Side-chain replacements in an antibody against a Rhodopseudomonas toxin

The starting design is an antibody Fv that sits against a mostly helical face of a toxin from Rhodopseudomonas. All structures and binding outcomes described here come from computational prediction and have not been measured.

Target: MAHNRRISPKARVDLDAIWSFIAADSEKAADAMIEQITAAFAMLTDNPNAGRLRPEISAAVRSFPVKRYLIFYVAEASGIKIIRVLHGRQDRSRQDLAP

Starting design: VH: EVQLVESGGGLVKPGGSLRLSCAASGFTFSKYAMHWVRQTPEKRLEWVATISNDGSTTYFPDSVKGRFTISRDNAKNSLYLQMNSLRAEDTAVYYCARELYSSSPWSAAILDVWGQGTTVTVSS VL: DIVMTQTPLSLSVTPGQPASISCKSSQRVLDSIDAEILNWYLQKPGQSPQLLIYYVSVRFSGVPDRFSGSGSGTDFTLKISRVEAEDVGVYYCMQDSETPLTFGGGTKVEIK

Co-folded model of the target and the binder:
């Protein structure tokens, strides 16, 4: 059976970093944030066009916000690929990556 | 410097018992899940046990379940493996290993720090 | 249990030449969030294993960029672009997508 969701190695590392950052203050809050982010992965798999196109990064990349984080992903023929999960305050303006 | 040092290996007869220790230093031990991995004389690596950061949850493969117990003392930065009803196939070098990231419900066992190993020989 | 099959069992390499090691899993190695949990370790002679690569392709801190990991599904590869004498040892792949954690049988790399 074809898999409908893939997560890049860097996105998996991003999730580890997010958990560790929040868990310094509260493991319960860290778990809750990861659950919200991964729930959004499931929603995006079912709704691959829900995120905003980010052509300044790449023609196919979309982003979707979860609290203070942005999920960067691409739609694929049978699902999505999660590329990165980054804090929204990182220097990620659309202009920095204009093609 | 992050270190793990195993001790307690030795020669034991089949059916016997042995307790291995792993002393941890250089990191906040209580934040990390810990593992025991053994290496057979044929150089195969086999996972033996996992314990959560607070010690509340343990995991074992069927080959050792019911015979081995894993425990930790976070106040002493120490990890233990109690091995009972030992068999010849338990002969191996036993390593303790730490996960790269502190434990979470979805964390993977990425084993970034390994001890030097302690040798257990089960022979009549 | 997920069976991890490594090929070749041993590899003799002229210094400076590339090496490639295959690891095939009996099923996909996905965790609960569909990340591929495939790691590579090196055990140098007389030493304990050391982490090289995790999550298929992420190099661990201090690992030279001549090491690279790739693959997906059930087929994974470790490549050494230019083998050096310090790269001698046994390479193991490992999955932690489900219990029990399982390792490949190892690939011995030596200099000829």
């Amino acid at each position: 059976m074809a898999h409908n969701r893939r997560i890049s190695p860097k996105a998996r590392v991003d999730l580890d970093a997010i958990w560790s950052f929040i868990a310094a203050d509260s493991e319960k809050a860290a778990d809750a944030m990861i659950e919200q982010i991964t729930a959004a992965f499931a929603m995006l798999t079912d709704n691959p066009n829900a995120g905003r196109l980010r052509p300044e990064i790449s023609a196919a990349v979309r982003s979707f916000p979860v609290k203070r984080y942005l999920i960067f992903y691409v739609a694929e023929a049978s699902g999505i690929k999660i590329i990165r999960v980054l804090h929204g305050r990182q220097d990620r303006s659309r202009q920095d990556l204009a093609p | 410097e992050v270190q793990l040092v195993e001790s307690g290996g030795g020669l034991v007869k089949p059916g016997g018992s042995l307790r291995l220790s792993c002393a941890a230093s250089g990191f906040t031990f209580s934040k990390y899940a810990m593992h025991w991995v053994r290496q057979t004389p044929e150089k195969r690596l086999e996972w033996v046990a996992t314990i959560s950061n607070d010690g509340s949850t343990t995991y074992f493969p069927d080959s050792v379940k019911g015979r081995f117990t894993i425990s930790r003392d976070n106040a002493k930065n120490s990890l233990y493996l109690q091995m009972n009803s030992l068999r010849a196939e338990d002969t191996a070098v036993y390593y303790c290993a730490r996960e790269l990231y502190s434990s979470s419900p979805w964390s993977a066992a990425i084993l970034d720090v390994w001890g030097q190993g302690t040798t257990v020989t089960v022979s009549s | 249990d997920i069976v991890m099959t490594q090929t070749p069992l041993s590899l003799s390499v002229t210094p400076g030449q590339p090496a490639s090691i295959s690891c095939k899993s009996s099923q996909r190695v996905l965790d609960s969030i569909d990340a591929e949990i495939l790691n590579w370790y090196l055990q140098k002679p007389g030493q304990s294993p050391q982490l090289l690569i995790y999550y298929v392709s992420v190099r661990f801190s201090g690992v030279p960029d001549r090491f690279s990991g790739s693959g997906s599904g059930t087929d994974f590869t470790l490549k050494i672009s230019r083998v050096e004498a310090e790269d001698v040892g046994v390479y193991y792949c490992m999955q932690d997508s489900e219990t029990p954690l399982t390792f490949g049988g190892g690939t011995k790399v030596e200099i000829k």

Numbering runs sequentially along each chain. Antibody residues are marked heavy or light, and all others belong to the target.

In CDR-H3, heavy Trp106 lies against target Arg12, Leu15, Trp19 and Ile34. Light Asp31 in CDR-L1 forms a salt bridge with Arg12, while light Tyr55 and light Val58 in CDR-L2 cover Pro9 and Val13. Each trial is built on and compared with the reference, the best design so far, which begins as this one.

Trial 1. What does light Tyr55Arg do? The tyrosine rests on Pro9, Arg12, Val13 and Asp16, with hydrogen bonds to Arg12 and Asp16.

Prediction: The modelled interface deteriorates sharply, and the antibody cannot be placed reliably. Arginine probably loses the ring's close fit and brings an unwelcome positive charge beside Arg12.

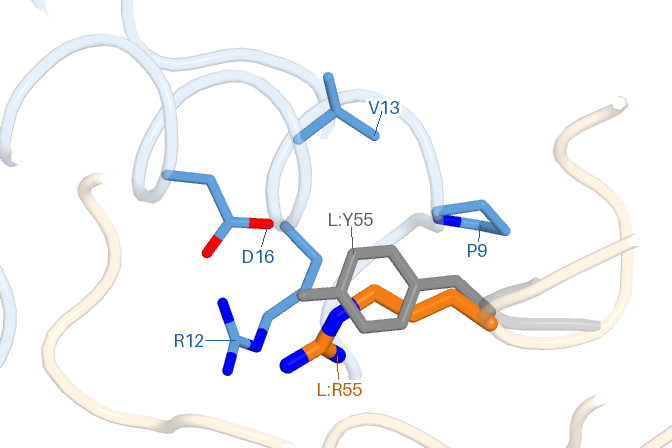
Light Tyr55Arg overlaid on the reference pose, with the old side chain gray, the new one orange, and target Pro9, Arg12, Val13 and Asp16 blue. Only one of the repeated predictions is pictured each time, with dashes for its possible hydrogen bonds; the text follows the consensus of the predictions, so the two can differ.

Trial 2. How does heavy Ser103Lys + light Ile33Phe fare? The serine grazes Trp19, and the isoleucine sits against Arg12 and Thr38.

Prediction: This is a far poorer predicted binder, with no dependable pose. Either larger side chain might crowd the interface, but their effects cannot be separated.

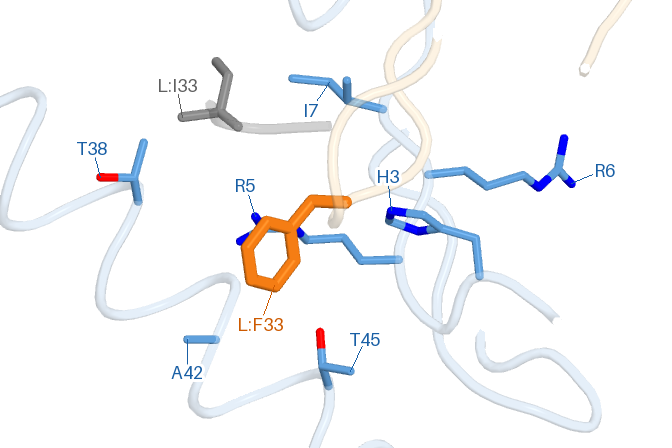
Light Ile33Phe overlaid on the reference pose, near target Arg5, Ile7 and Thr38.

Trial 3. What follows from heavy Pro105Arg? The proline leans on target Asp31.

Prediction: Predicted affinity increases greatly, and this variant becomes the reference. The arginine forms a salt bridge with Glu35, heavy Trp106 gains a hydrogen bond to target Asp31, and light Tyr54 meets Val13. A long, positive side chain appears to suit this acidic stretch of helix.

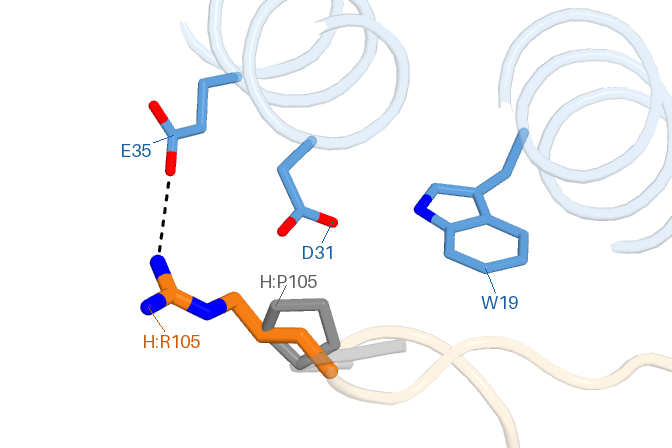
Heavy Pro105Arg with target Trp19, Asp31 and Glu35.

Trial 4. What is the effect of light Asp34Gly? The aspartate makes a salt bridge with Arg5.

Prediction: Predicted affinity is about the same, so the reference stays. The glycine only brushes Ile7, while light Ile33 reaches Leu15 and heavy Arg105 meets target Asp31. The added packing may offset the lost salt bridge.

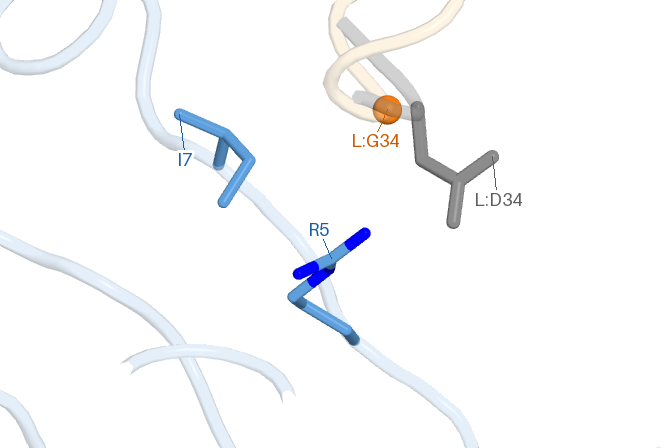
Light Asp34Gly with target Arg5 and Ile7.

Trial 5. What happens with heavy Ser102Leu + heavy Ala108Gln? The serine has marginal contact with Trp19, as does the alanine with Arg12.

Prediction: The predicted effect is negative. The leucine settles on Asp16, and the glutamine stays at the fringe of Arg12. Heavy Tyr101 moves from Asp16 to Trp19, heavy Trp106 leaves Trp19, and heavy Asn53 loses its hydrogen bond to Glu27. The extra bulk seems to displace useful neighbours.

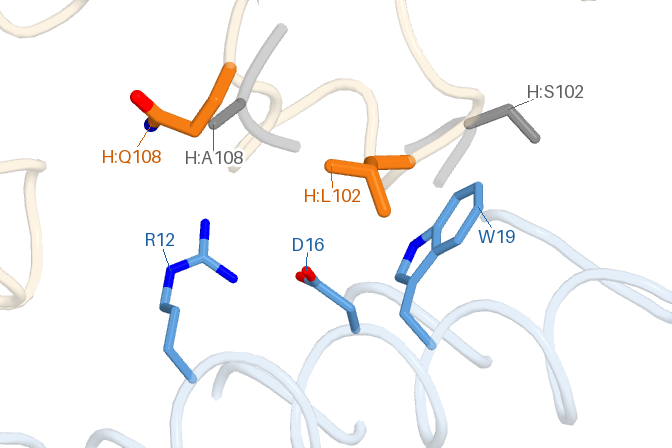
Heavy Ser102Leu + heavy Ala108Gln with target Arg12, Asp16 and Trp19.

Trial 6. What does heavy Ser102Gly do? It removes the small side chain that skims Trp19.

Prediction: The predicted effect is neutral, and the reference is kept. The glycine makes no lasting target contact, suggesting that the serine contributes little.

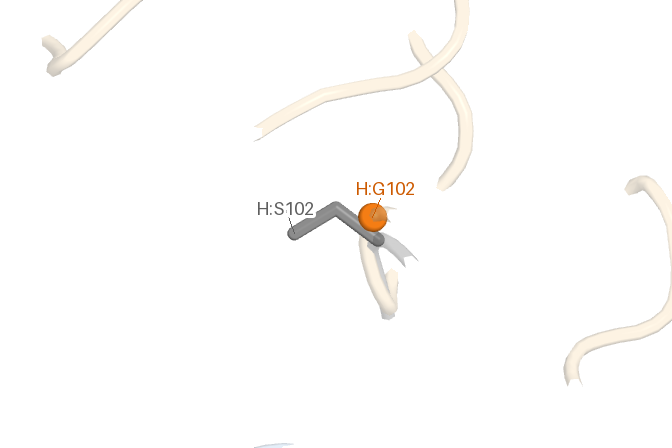
Heavy Ser102Gly, with no target residue close enough to draw.

Trial 7. How does heavy Arg105Tyr fare? The arginine holds the salt bridge to Glu35.

Prediction: Predicted affinity decreases steeply. The tyrosine lies against Ile34 and Glu35, and the pose shifts. Heavy Trp106 gains packing with Arg12 and Leu15 but loses its Glu35 contact and its hydrogen bonds to target Arg12 and Asp31. Like proline, tyrosine lacks the positive charge this site seems to prefer.

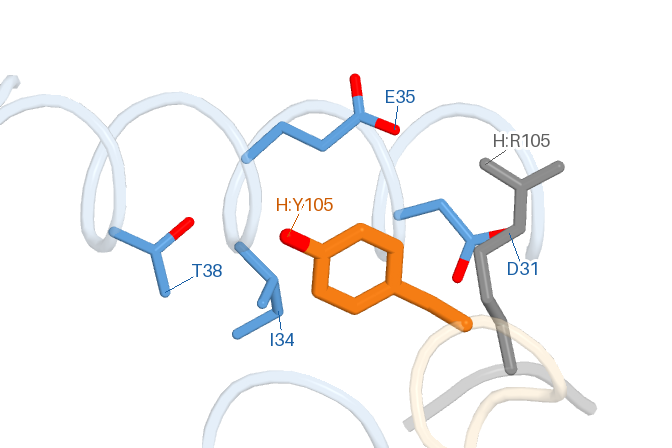
Heavy Arg105Tyr with target Asp31, Ile34, Glu35 and Thr38.

Trial 8. What follows from heavy Ser102Gly + heavy Trp106Phe + light Asp34Gly? The serine grazes Trp19 and the aspartate pairs with Arg5. The tryptophan contacts Trp19, Ile34 and Glu35, with a backbone hydrogen bond to Arg12 and a hydrogen bond to target Asp31.

Prediction: This is a comparable predicted binder, and the reference stands. Phenylalanine keeps the backbone bond and nestles among Arg12, Leu15, Asp16, Trp19 and Ile34. Heavy Arg105 switches from Glu35 to Glu27, heavy Tyr101 gains a backbone hydrogen bond to Ser20, and light Tyr55 loses its bond to Arg12. Another aromatic ring can apparently serve here, at least alongside these glycines.

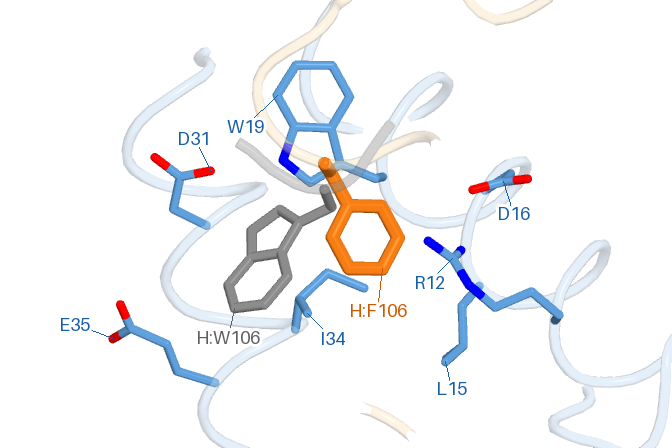
Heavy Trp106Phe with target Arg12, Leu15, Asp16, Trp19, Asp31, Ile34 and Glu35.

Trial 9. What happens with heavy Lys31Trp + heavy Ser102Leu + light Tyr55Gln? The lysine just reaches Ala24 and the serine Trp19, while the tyrosine spans Pro9, Arg12, Val13 and Asp16.

Prediction: The predicted effect is strongly negative, and no trustworthy pose emerges. Losing the tyrosine is a plausible cause given trial 1, though the leucine also features in a poorer variant.

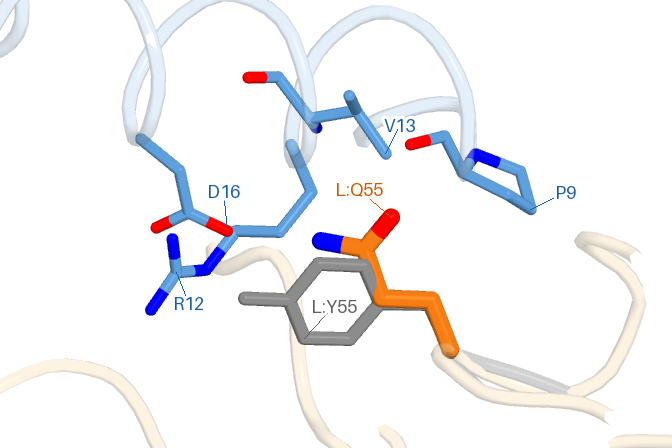
Light Tyr55Gln overlaid on the reference pose, with target Pro9, Arg12, Val13 and Asp16.

Trial 10. What is the effect of heavy Tyr101His? The tyrosine rests against Asp16.

Prediction: Predicted affinity holds roughly level, leaving the reference in place. Histidine keeps that contact and adds a hydrogen bond to Asp16. Heavy Trp106 loses its bond to target Asp31 and light Tyr54 leaves Val13, so gains and losses may cancel.

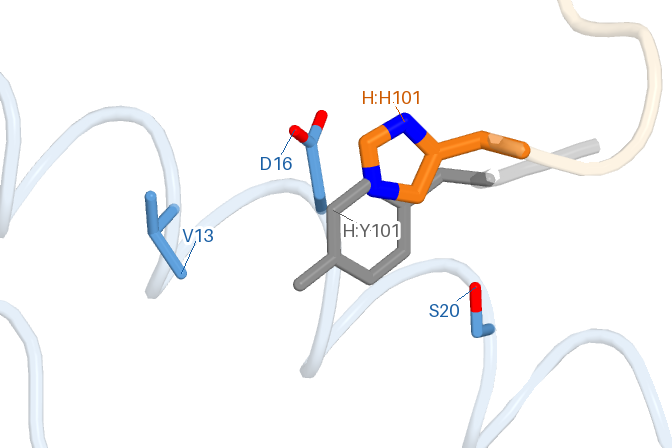
Heavy Tyr101His with target Val13, Asp16 and Ser20.

Trial 11. How does heavy Lys31Met + heavy Ser103Phe + heavy Trp106Asn fare? The lysine skims Ala24, the serine lies on Trp19, and the tryptophan bridges from Arg12 and Trp19 to target Asp31, Ile34 and Glu35.

Prediction: The variant is a much poorer predicted binder, and its placement is uncertain. Small, polar asparagine probably cannot fill the aromatic site, although the other replacements may contribute.

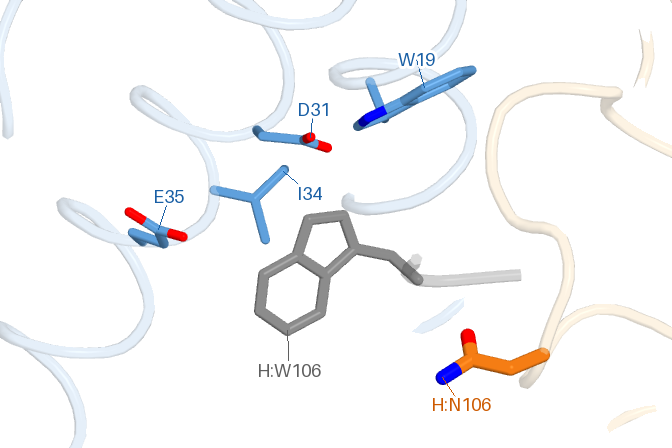
Heavy Trp106Asn overlaid on the reference pose, with target Trp19, Asp31, Ile34 and Glu35.

Trial 12. What does heavy Tyr101Lys + light Ser32Tyr do? The tyrosine sits on Asp16, and the serine lightly touches Arg5.

Prediction: The modelled interface deteriorates markedly. The lysine only grazes Trp19, without pairing with Asp16, and the new tyrosine finds no stable partner. Heavy Trp106 loses its hold on target Asp31 and Glu35, and light Tyr54 leaves Val13. A ring at heavy 101 may help support the loop, but neither replacement is tested alone.

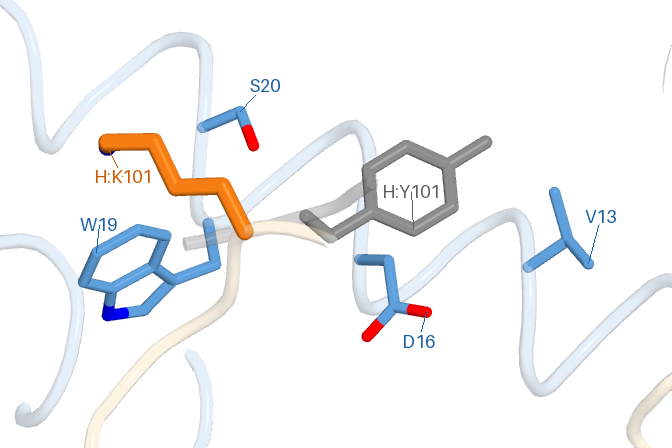
Heavy Tyr101Lys with target Val13, Asp16, Trp19 and Ser20.

Trial 13. What follows from heavy Trp106Ile + heavy Ser107Tyr + light Ser57Arg? The tryptophan lies among Trp19, Ile34 and Glu35 and bonds to target Arg12 and Asp31. The heavy serine brushes Arg12, and the light serine Pro9.

Prediction: Predicted affinity decreases greatly, with no reliable pose. Isoleucine may be a poor substitute for a broad ring, or the larger residues replacing the serines may clash.

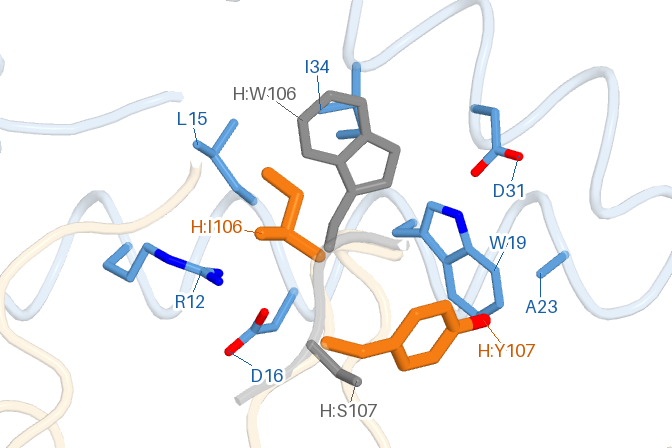
Heavy Trp106Ile + heavy Ser107Tyr overlaid on the reference pose, near target Arg12, Leu15, Trp19 and Ile34.

Trial 14. What happens with heavy Ser102Gly + light Ser32Arg + light Asp34Gly? The serines make glancing contact with Trp19 and Arg5 respectively, and the aspartate pairs with Arg5.

Prediction: The modelled interface improves, and all three replacements enter the reference. The new residues themselves hardly touch the target. However, light Ile33 gains a backbone hydrogen bond to Arg5 and packing against Leu15 and Phe41, while heavy Trp106 leaves Trp19 and light Tyr54 leaves Val13. Each glycine is neutral alone, so the arginine or the combination may let CDR-L1 settle closer.

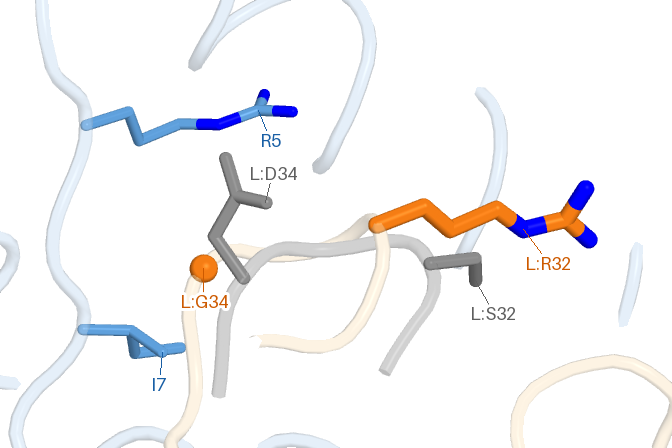
Light Ser32Arg + light Asp34Gly with target Arg5 and Ile7.

Trial 15. What is the effect of light Arg32Ser + light Asp96Ser? The arginine just reaches Arg5, and the aspartate, in CDR-L3, has no consistent target contact.

Prediction: This is a better predicted binder and becomes the reference. The restored light Ser32 makes a backbone hydrogen bond to Arg5, heavy Ser103 bonds to target Asp31, and heavy Tyr101 moves from Asp16 to Trp19. Removing a positive charge near Arg5 may help. Light Ser96 also lacks a steady partner, so direct contacts do not explain any part it plays.

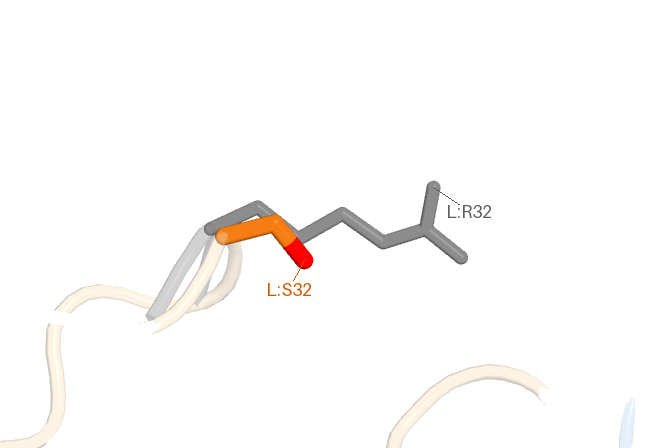
Light Arg32Ser, with no target residue close enough to draw.

Trial 16. How does heavy Tyr101Arg + light Ala35Ser fare? The tyrosine now rests on Trp19, and the alanine on Arg12.

Prediction: Predicted affinity decreases. Both new residues keep those contacts, the arginine adding a salt bridge to Glu27 and the serine a hydrogen bond to Arg12. Yet light Ile33 comes away from Ile7, Leu15 and Phe41, and that lost hydrophobic packing probably outweighs the polar gains.

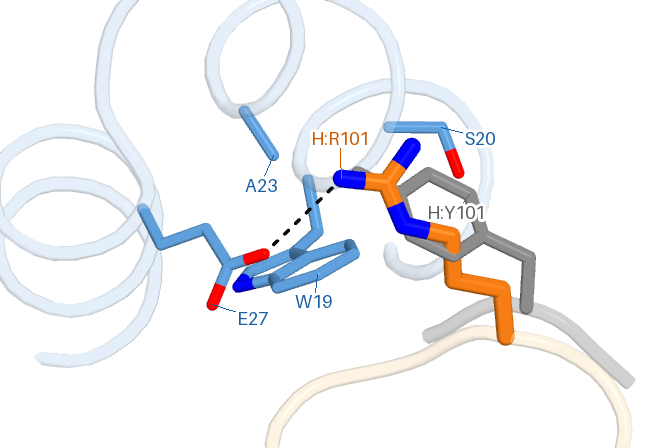
Heavy Tyr101Arg with target Trp19, Ser20, Ala23 and Glu27.

The best design is that of trial 15, a far better predicted binder than the start. It carries heavy Ser102Gly + heavy Pro105Arg + light Asp34Gly + light Asp96Ser.

Final design: VH: EVQLVESGGGLVKPGGSLRLSCAASGFTFSKYAMHWVRQTPEKRLEWVATISNDGSTTYFPDSVKGRFTISRDNAKNSLYLQMNSLRAEDTAVYYCARELYGSSRWSAAILDVWGQGTTVTVSS VL: DIVMTQTPLSLSVTPGQPASISCKSSQRVLDSIGAEILNWYLQKPGQSPQLLIYYVSVRFSGVPDRFSGSGSGTDFTLKISRVEAEDVGVYYCMQSSETPLTFGGGTKVEIK

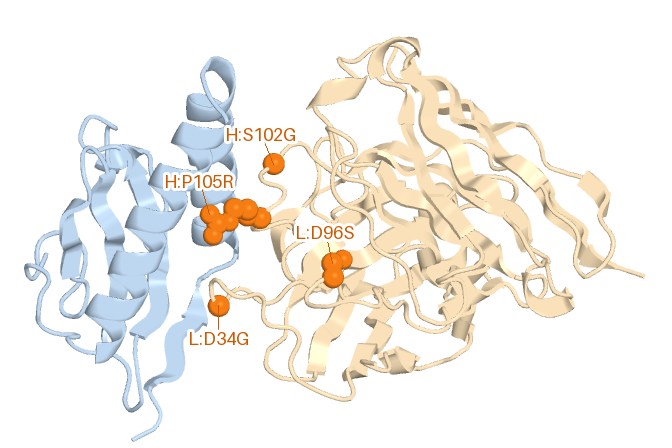
The final complex, with the target pale blue, the binder pale orange, and side chains that differ from the start as orange spheres.

Against this target, the predictions favor arginine at heavy 105 facing Glu35, tyrosine at light 55 across the helix from Pro9 to Asp16, and an aromatic ring at heavy 106 beside Ile34. Tyrosine or histidine suits heavy 101. They also favor a close-fitting CDR-L1, where light Asp31 pairs with Arg12, light Ile33 tucks against Ile7, Leu15 and Phe41, and small residues at light 32 and 34 make backbone hydrogen bonds with the target strand.

The predictions disfavor giving up the rings at light 55 and heavy 106 or the charge at heavy 105, adding bulk at heavy 102 and 103, and trading hydrophobic packing for extra polar bonds. Of these cautions, only those for light 55 and heavy 105 rest on single replacements.